Biochemist: A glutamate in a target loop offers this nanobody both its side chain and its backbone. The target is a Roadblock/LC7 domain-containing protein from a Nitrosopumilaceae archaeon: MLSLLPAQITETLDKECAKWLKRSNVIFIRVLNPLGRPVSGGFKDKAPKMSKEREKTLFSQLRLDSTMRKEFNEYLGELDYTIAKRKKMTVISVPITDYLVVVAVKNEENAKKLAEKLIIKFGKIFA

The nanobody starts as: QVQLVESGGGLVQPGRSLRLSCAASGYISNYNKVAWYRQAPGKQRELVASILRKDITGYADSVKGRFTISRDNGKNTVYLQMNSLKPEDTAVYYCNVGSRRYWGQGTQVTVSS

This is the structural model for those sequences.
Amino acid sequence: MLSLLPAQITETLDKECAKWLKRSNVIFIRVLNPLGRPVSGGFKDKAPKMSKEREKTLFSQLRLDSTMRKEFNEYLGELDYTIAKRKKMTVISVPITDYLVVVAVKNEENAKKLAEKLIIKFGKIFA
Amino acid sequence: QVQLVESGGGLVQPGRSLRLSCAASGYISNYNKVAWYRQAPGKQRELVASILRKDITGYADSVKGRFTISRDNGKNTVYLQMNSLKPEDTAVYYCNVGSRRYWGQGTQVTVSS
């Protein structure tokens, strides 16, 4: 199932993602549709290269993980965000509507504050 | 499962106010987004106002400054305060919880002289 966003929304997402990519410690930002396909964002120019097949796998897995967590919404409430600290980077995932915003940053960023900023910026776009 | 029941609609003259209420059967604080939508005859359903997470509000340009969305978690209720009503606000208003997941059956608002 392909997500079809209005062109104005897509343009606004692209502008916001571009601002995030200008931050010195951001490695990538992606906005993923319900199928895990990117509809906005990208990698910083000097980010470690990953084959397109590996990128697709990574984002599909992040999408699936977010979707699987919805099973317990009635007991635990909806997920605010997840933070995965890895040796090379921190990956922050923020579900907003049926989309998933994913940002990877080098550590030393306050991941909680960054997730909250993502919620505000992308939340207003989908509001 | 969340069931939503809207109330507070009616027929009012232009310039008057109405307050819509949406009573929920489940805890609305468990969901990231609550919203009001409306649908006028012959038009697509449109977002009117929303609260994302705790307090991130959004409004359609046509209602900014006149409408206020709020919620009372203790009463498990979402509100829409509609001031300075105009004929173009005439529509069925729908409460929504969970980013388009749960919907009420709607309440009619008619603004006519």

Structural biologist: That is the target's Glu78, numbering each chain sequentially rather than by antibody convention. The structures, and each change's effect on binding, are computed rather than measured.

Biochemist: What does K33Y+I56F do to the nanobody?

Structural biologist: Lys33 in CDR1 grazes target Glu78, Thr97 and Phe126, while Ile56 in CDR2 rests against the target's helical Ile119, Ile120 and Lys124. The candidate underperforms in silico. No reliable pose emerges, and neither change can be blamed alone.

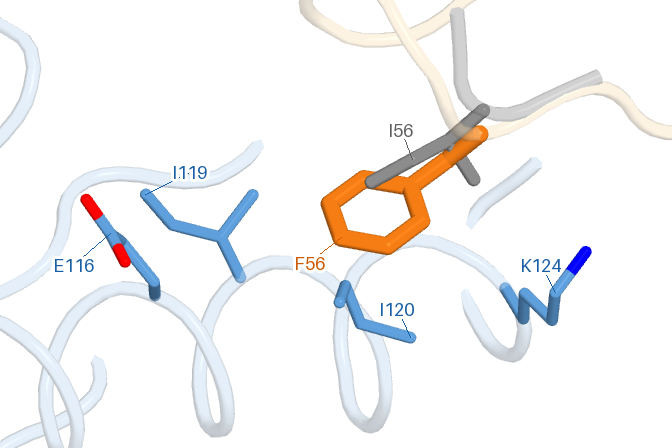
I56F is overlaid on the parent's pose, with the old side chain gray, the new orange, and target Glu116, Ile119, Ile120 and Lys124 blue. Here and below, any dashes link polar atoms that lie close in one sampled model; the text counts only contacts that most of the models share.

Biochemist: And S99T?

Structural biologist: Ser99 in CDR3 touches target Thr97. The predicted gain is large, making this the parent sequence. Thr99 keeps that contact, while binder Arg53 loses its packing against target Asp80. The added methyl may improve the fit or steady the loop.

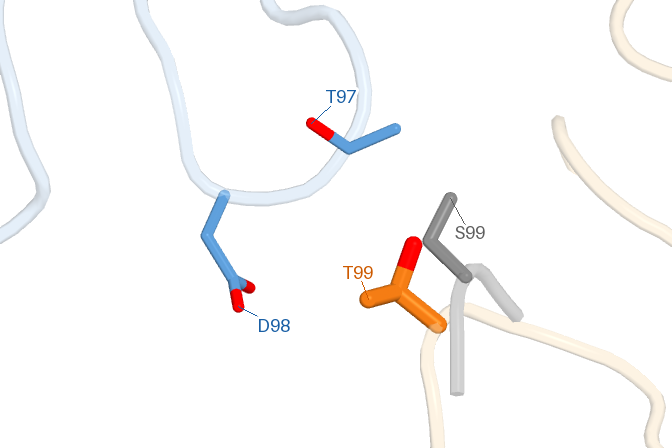
S99T is shown with target Thr97 and Asp98.

Biochemist: What about I56Y?

Structural biologist: Ile56 now lies against target Ile119, Ile120, Gly123 and Lys124. Predicted affinity is far lower, with no dependable pose. This helical surface may suit a compact aliphatic group better than a ring.

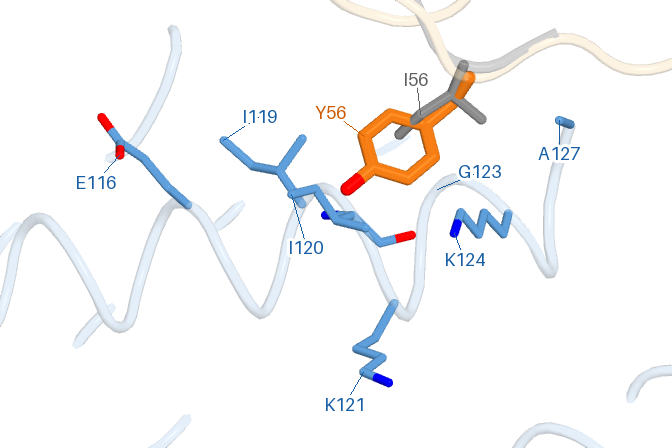
I56Y is overlaid on the parent's pose near target Ile119, Ile120, Gly123 and Lys124.

Biochemist: How does N32R fare?

Structural biologist: Asn32 in CDR1 hydrogen-bonds through its backbone to target Glu78, and also bonds to the backbone of target Leu79. Arginine is predicted to bind much worse. It gives up Leu79 for a salt bridge with target Asp80 and a bond to the Pro95 backbone. Binder Arg53 loses its bonds to those two backbones and pairs with target Glu116, suggesting that the arginines compete.

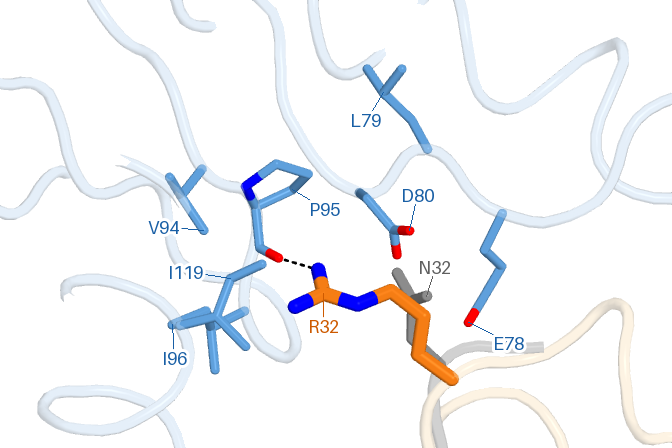
N32R appears with target Glu78, Leu79, Asp80 and Pro95.

Biochemist: And Y31R+I56F?

Structural biologist: Tyr31 in CDR1 leans on target Glu78, and Ile56 covers the target helix. Together the changes bring a large predicted loss, with no trustworthy pose to explain it.

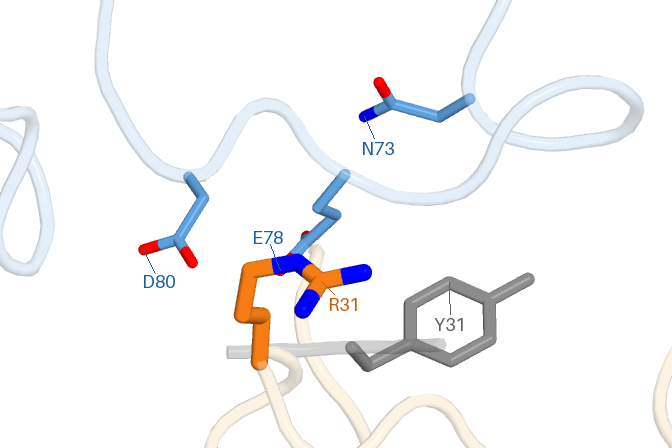
Y31R is overlaid on the parent's pose near target Asn73, Glu78 and Asp80.

Biochemist: What of Y31R alone?

Structural biologist: Replacing just the ring against target Glu78 is also predicted to weaken binding greatly. The pose is uncertain, but an opposite charge seems a poor substitute for aromatic packing.

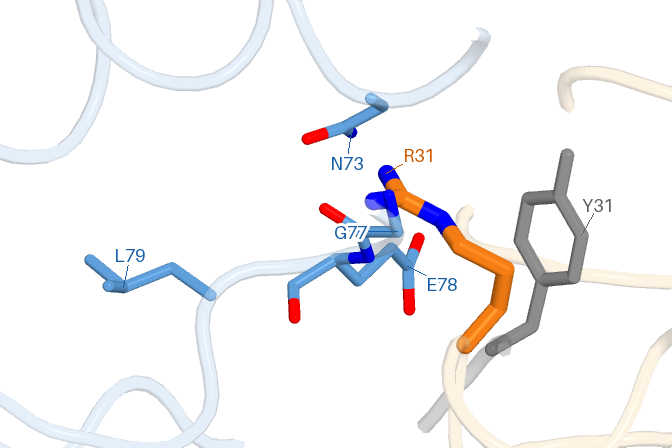
Y31R is overlaid on the parent's pose beside target Asn73, Gly77, Glu78 and Leu79.

Biochemist: What happens with N32H+K54N?

Structural biologist: Asn32 bonds to the target's Glu78 and Leu79, and Lys54 in CDR2 forms a salt bridge with its Glu116. This candidate badly underperforms in silico and cannot be placed reliably. Disrupting either polar contact could be responsible.

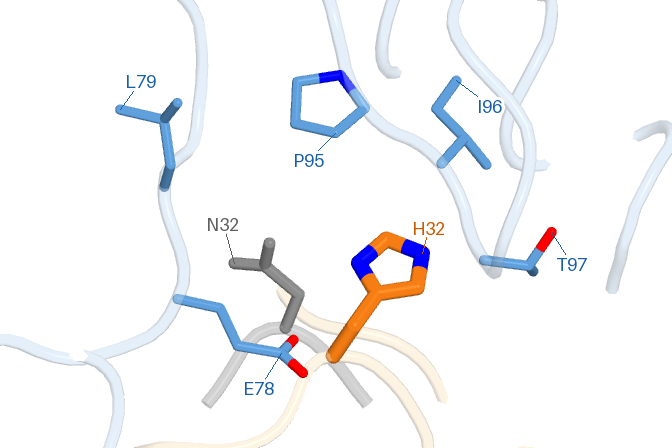
N32H is shown with target Glu78, Leu79 and Pro95.

Biochemist: And R53S?

Structural biologist: Arg53 in CDR2 pairs with target Asp80, bonds to the Asp80 and Pro95 backbones, and touches Ile119. Predicted affinity is much lower. No convincing pose results, and serine presumably lacks the reach and charge for those interactions.

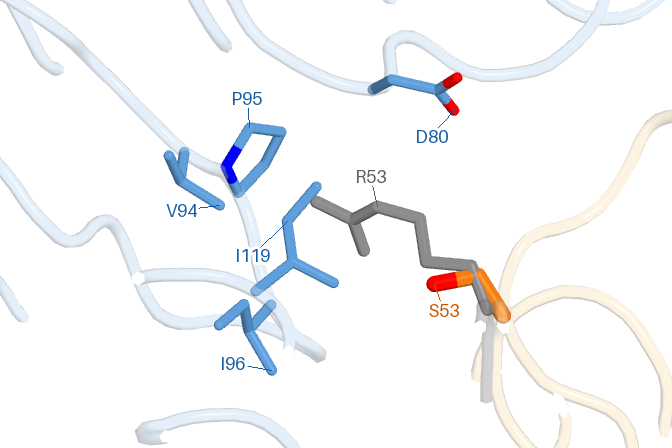
R53S appears with target Asp80, Pro95 and Ile119.

Biochemist: How about Y31K+L52Y?

Structural biologist: Tyr31 meets target Glu78, while Leu52 in CDR2 sits against target Gly123 and Ala127. The predicted loss is large and the pose unresolved. Removing one ring, crowding in another, or both may explain it.

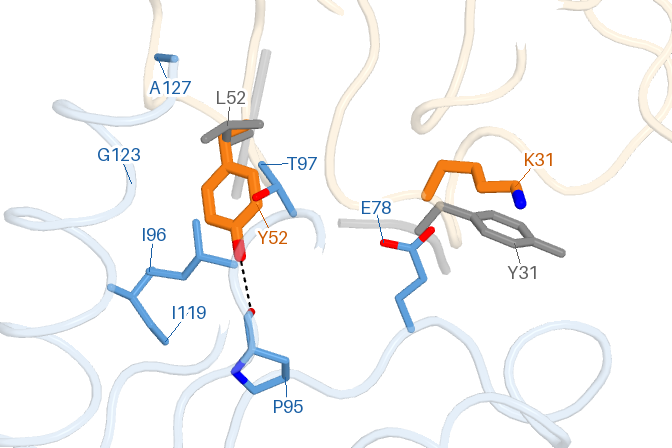
Y31K+L52Y is shown with target Glu78, Gly123 and Ala127.

Biochemist: What does V34L do?

Structural biologist: Val34 in CDR1 makes no consistent target contact. Leucine is predicted to bind better and joins the parent sequence. It has no lasting contact either, so the interface doesn't explain the gain; perhaps it supports the loop from within.

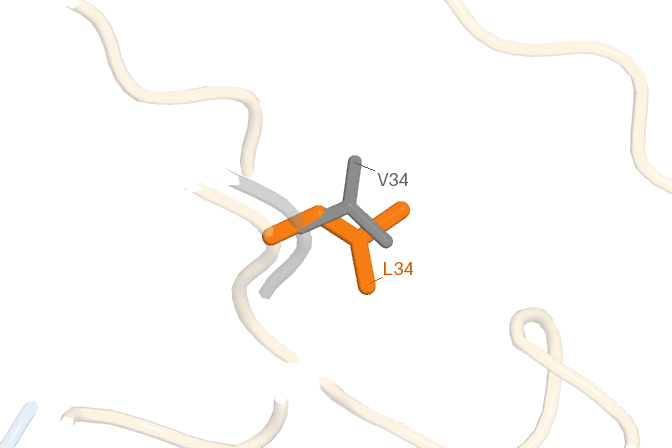
V34L is shown with no target residue close enough to draw.

Biochemist: And K54W+G98N?

Structural biologist: Lys54 rests on target Glu116, and Gly98 in CDR3 brushes target Glu78. The pair is predicted to weaken binding. Trp54 reaches target Asp80, Glu116, Ile119 and Ile120, while Asn98 finds no steady partner. The pose shifts, and binder Asn30 and Asn32 lose bonds to the target's Glu78 and Leu79 backbones, which may outweigh the new packing.

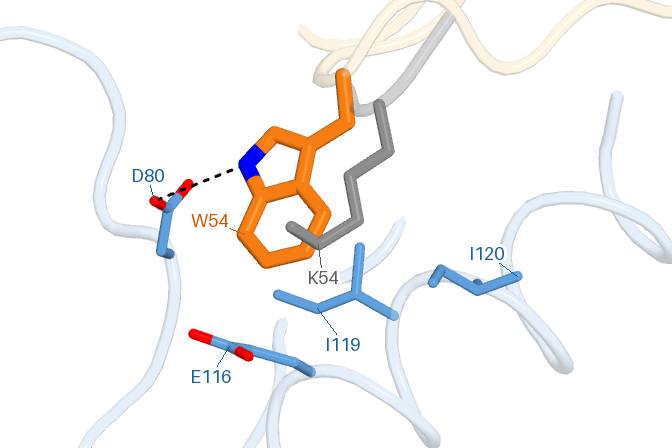
K54W appears with target Asp80, Glu116, Ile119 and Ile120.

Biochemist: What about K54F?

Structural biologist: This replaces the same lysine against target Glu116, and predicted affinity is about unchanged. Phe54 adds contact with target Ile119 and Ile120, but binder Ile56 loses Ile119, possibly an even trade. Lysine stays.

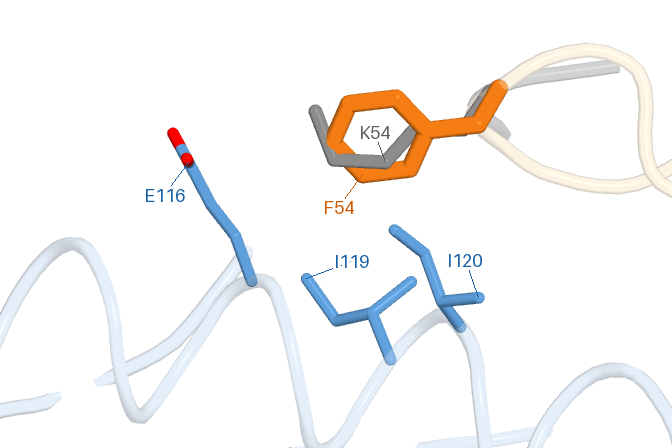
K54F is shown with target Glu116, Ile119 and Ile120.

Biochemist: And R100Y?

Structural biologist: Arg100 in CDR3 forms a salt bridge with target Asp98. The candidate performs comparably in silico and is not kept. Tyrosine only skims Asp98 while binder Thr99 settles against it, so the bridge appears replaceable.

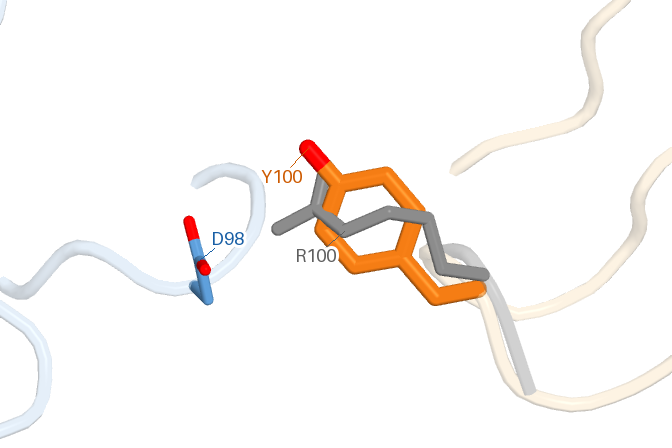
R100Y appears beside target Asp98.

Biochemist: How does K33R+R101D fare?

Structural biologist: Lys33 lightly touches target Glu78 and Thr97, and Arg101 in CDR3 has no regular target partner. The pair outperforms in silico and is carried forward. Arg33 remains marginal, and Asp101 lies near the like-charged Glu78, so the contacts neither explain the gain nor assign it to one change.

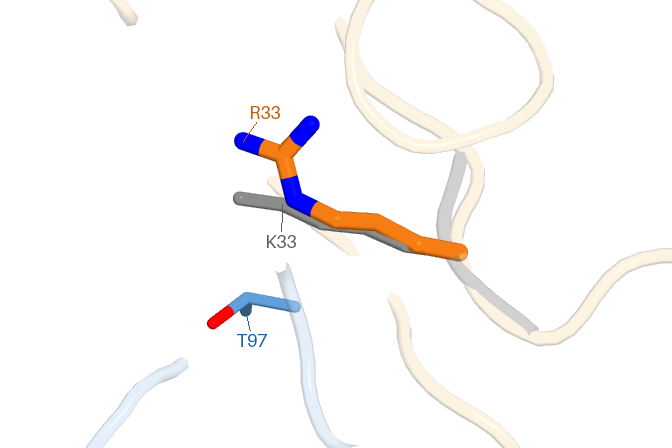
K33R is shown beside target Thr97.

Biochemist: What about L52N?

Structural biologist: Leu52 still covers target Gly123 and Ala127. Asparagine is predicted to bind far worse. It only grazes target Ile119 and Gly123, probably leaving this nonpolar patch poorly filled.

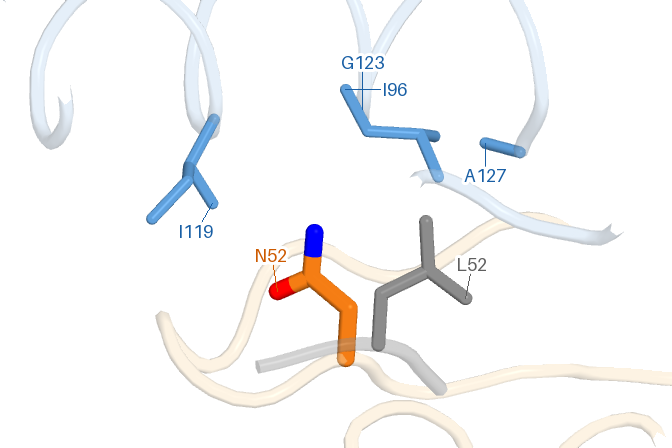
L52N appears with target Ile96, Ile119, Gly123 and Ala127.

Biochemist: And L52I?

Structural biologist: This swaps the leucine on target Gly123 and Ala127 for its isomer. The predicted loss is large. Ile52 keeps both contacts and adds target Phe126, but binder Asn30 and Tyr31 lose their hold on target Gly77 and Glu78. Branching nearer the backbone may reseat the nanobody.

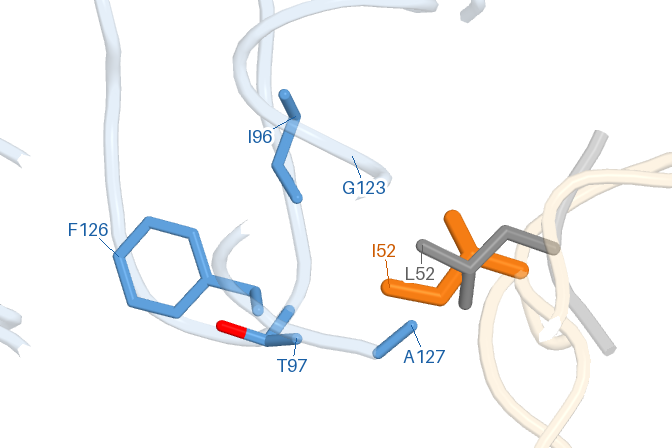
L52I is shown with target Gly123, Phe126 and Ala127.

Biochemist: Which candidate comes out best overall?

Structural biologist: The one carrying K33R+V34L+S99T+R101D, with a confidently modelled interface and far higher predicted affinity than the start: QVQLVESGGGLVQPGRSLRLSCAASGYISNYNRLAWYRQAPGKQRELVASILRKDITGYADSVKGRFTISRDNGKNTVYLQMNSLKPEDTAVYYCNVGTRDYWGQGTQVTVSS

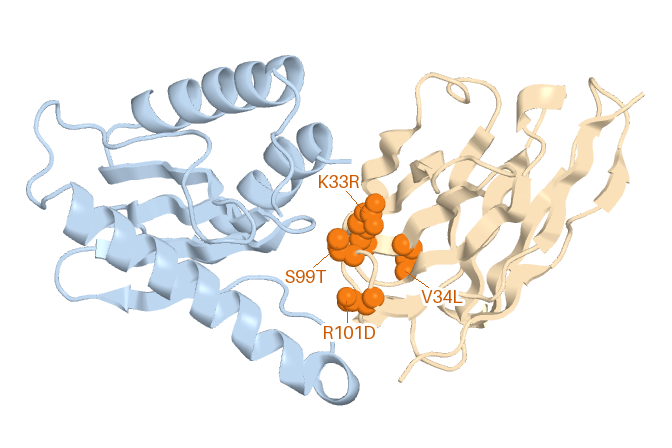
The final complex shows the target pale blue, the binder pale orange and the changed side chains as orange spheres.

Biochemist: So what does this target want from a binder?

Structural biologist: The predictions favor holding its loop and helix together. Along the target's Gly77 to Leu79, that means backbone bonding from binder Asn30, an aromatic ring at 31 and a small amide at 32. Binder Arg53 supplies the length and charge to span target Asp80 and Pro95. On the helical side, they favor leucine specifically at binder position 52 and compact, aliphatic isoleucine at 56.

They also favor the binder's Thr99 against target Thr97, Leu34 away from the interface, and Arg33 with Asp101 as a pair. Binder position 54 tolerates phenylalanine, and 100 tolerates tyrosine. They argue against arginine at 31 or 32, serine at 53, rings at 56, and extra helix packing that comes at the expense of the hold around target Glu78.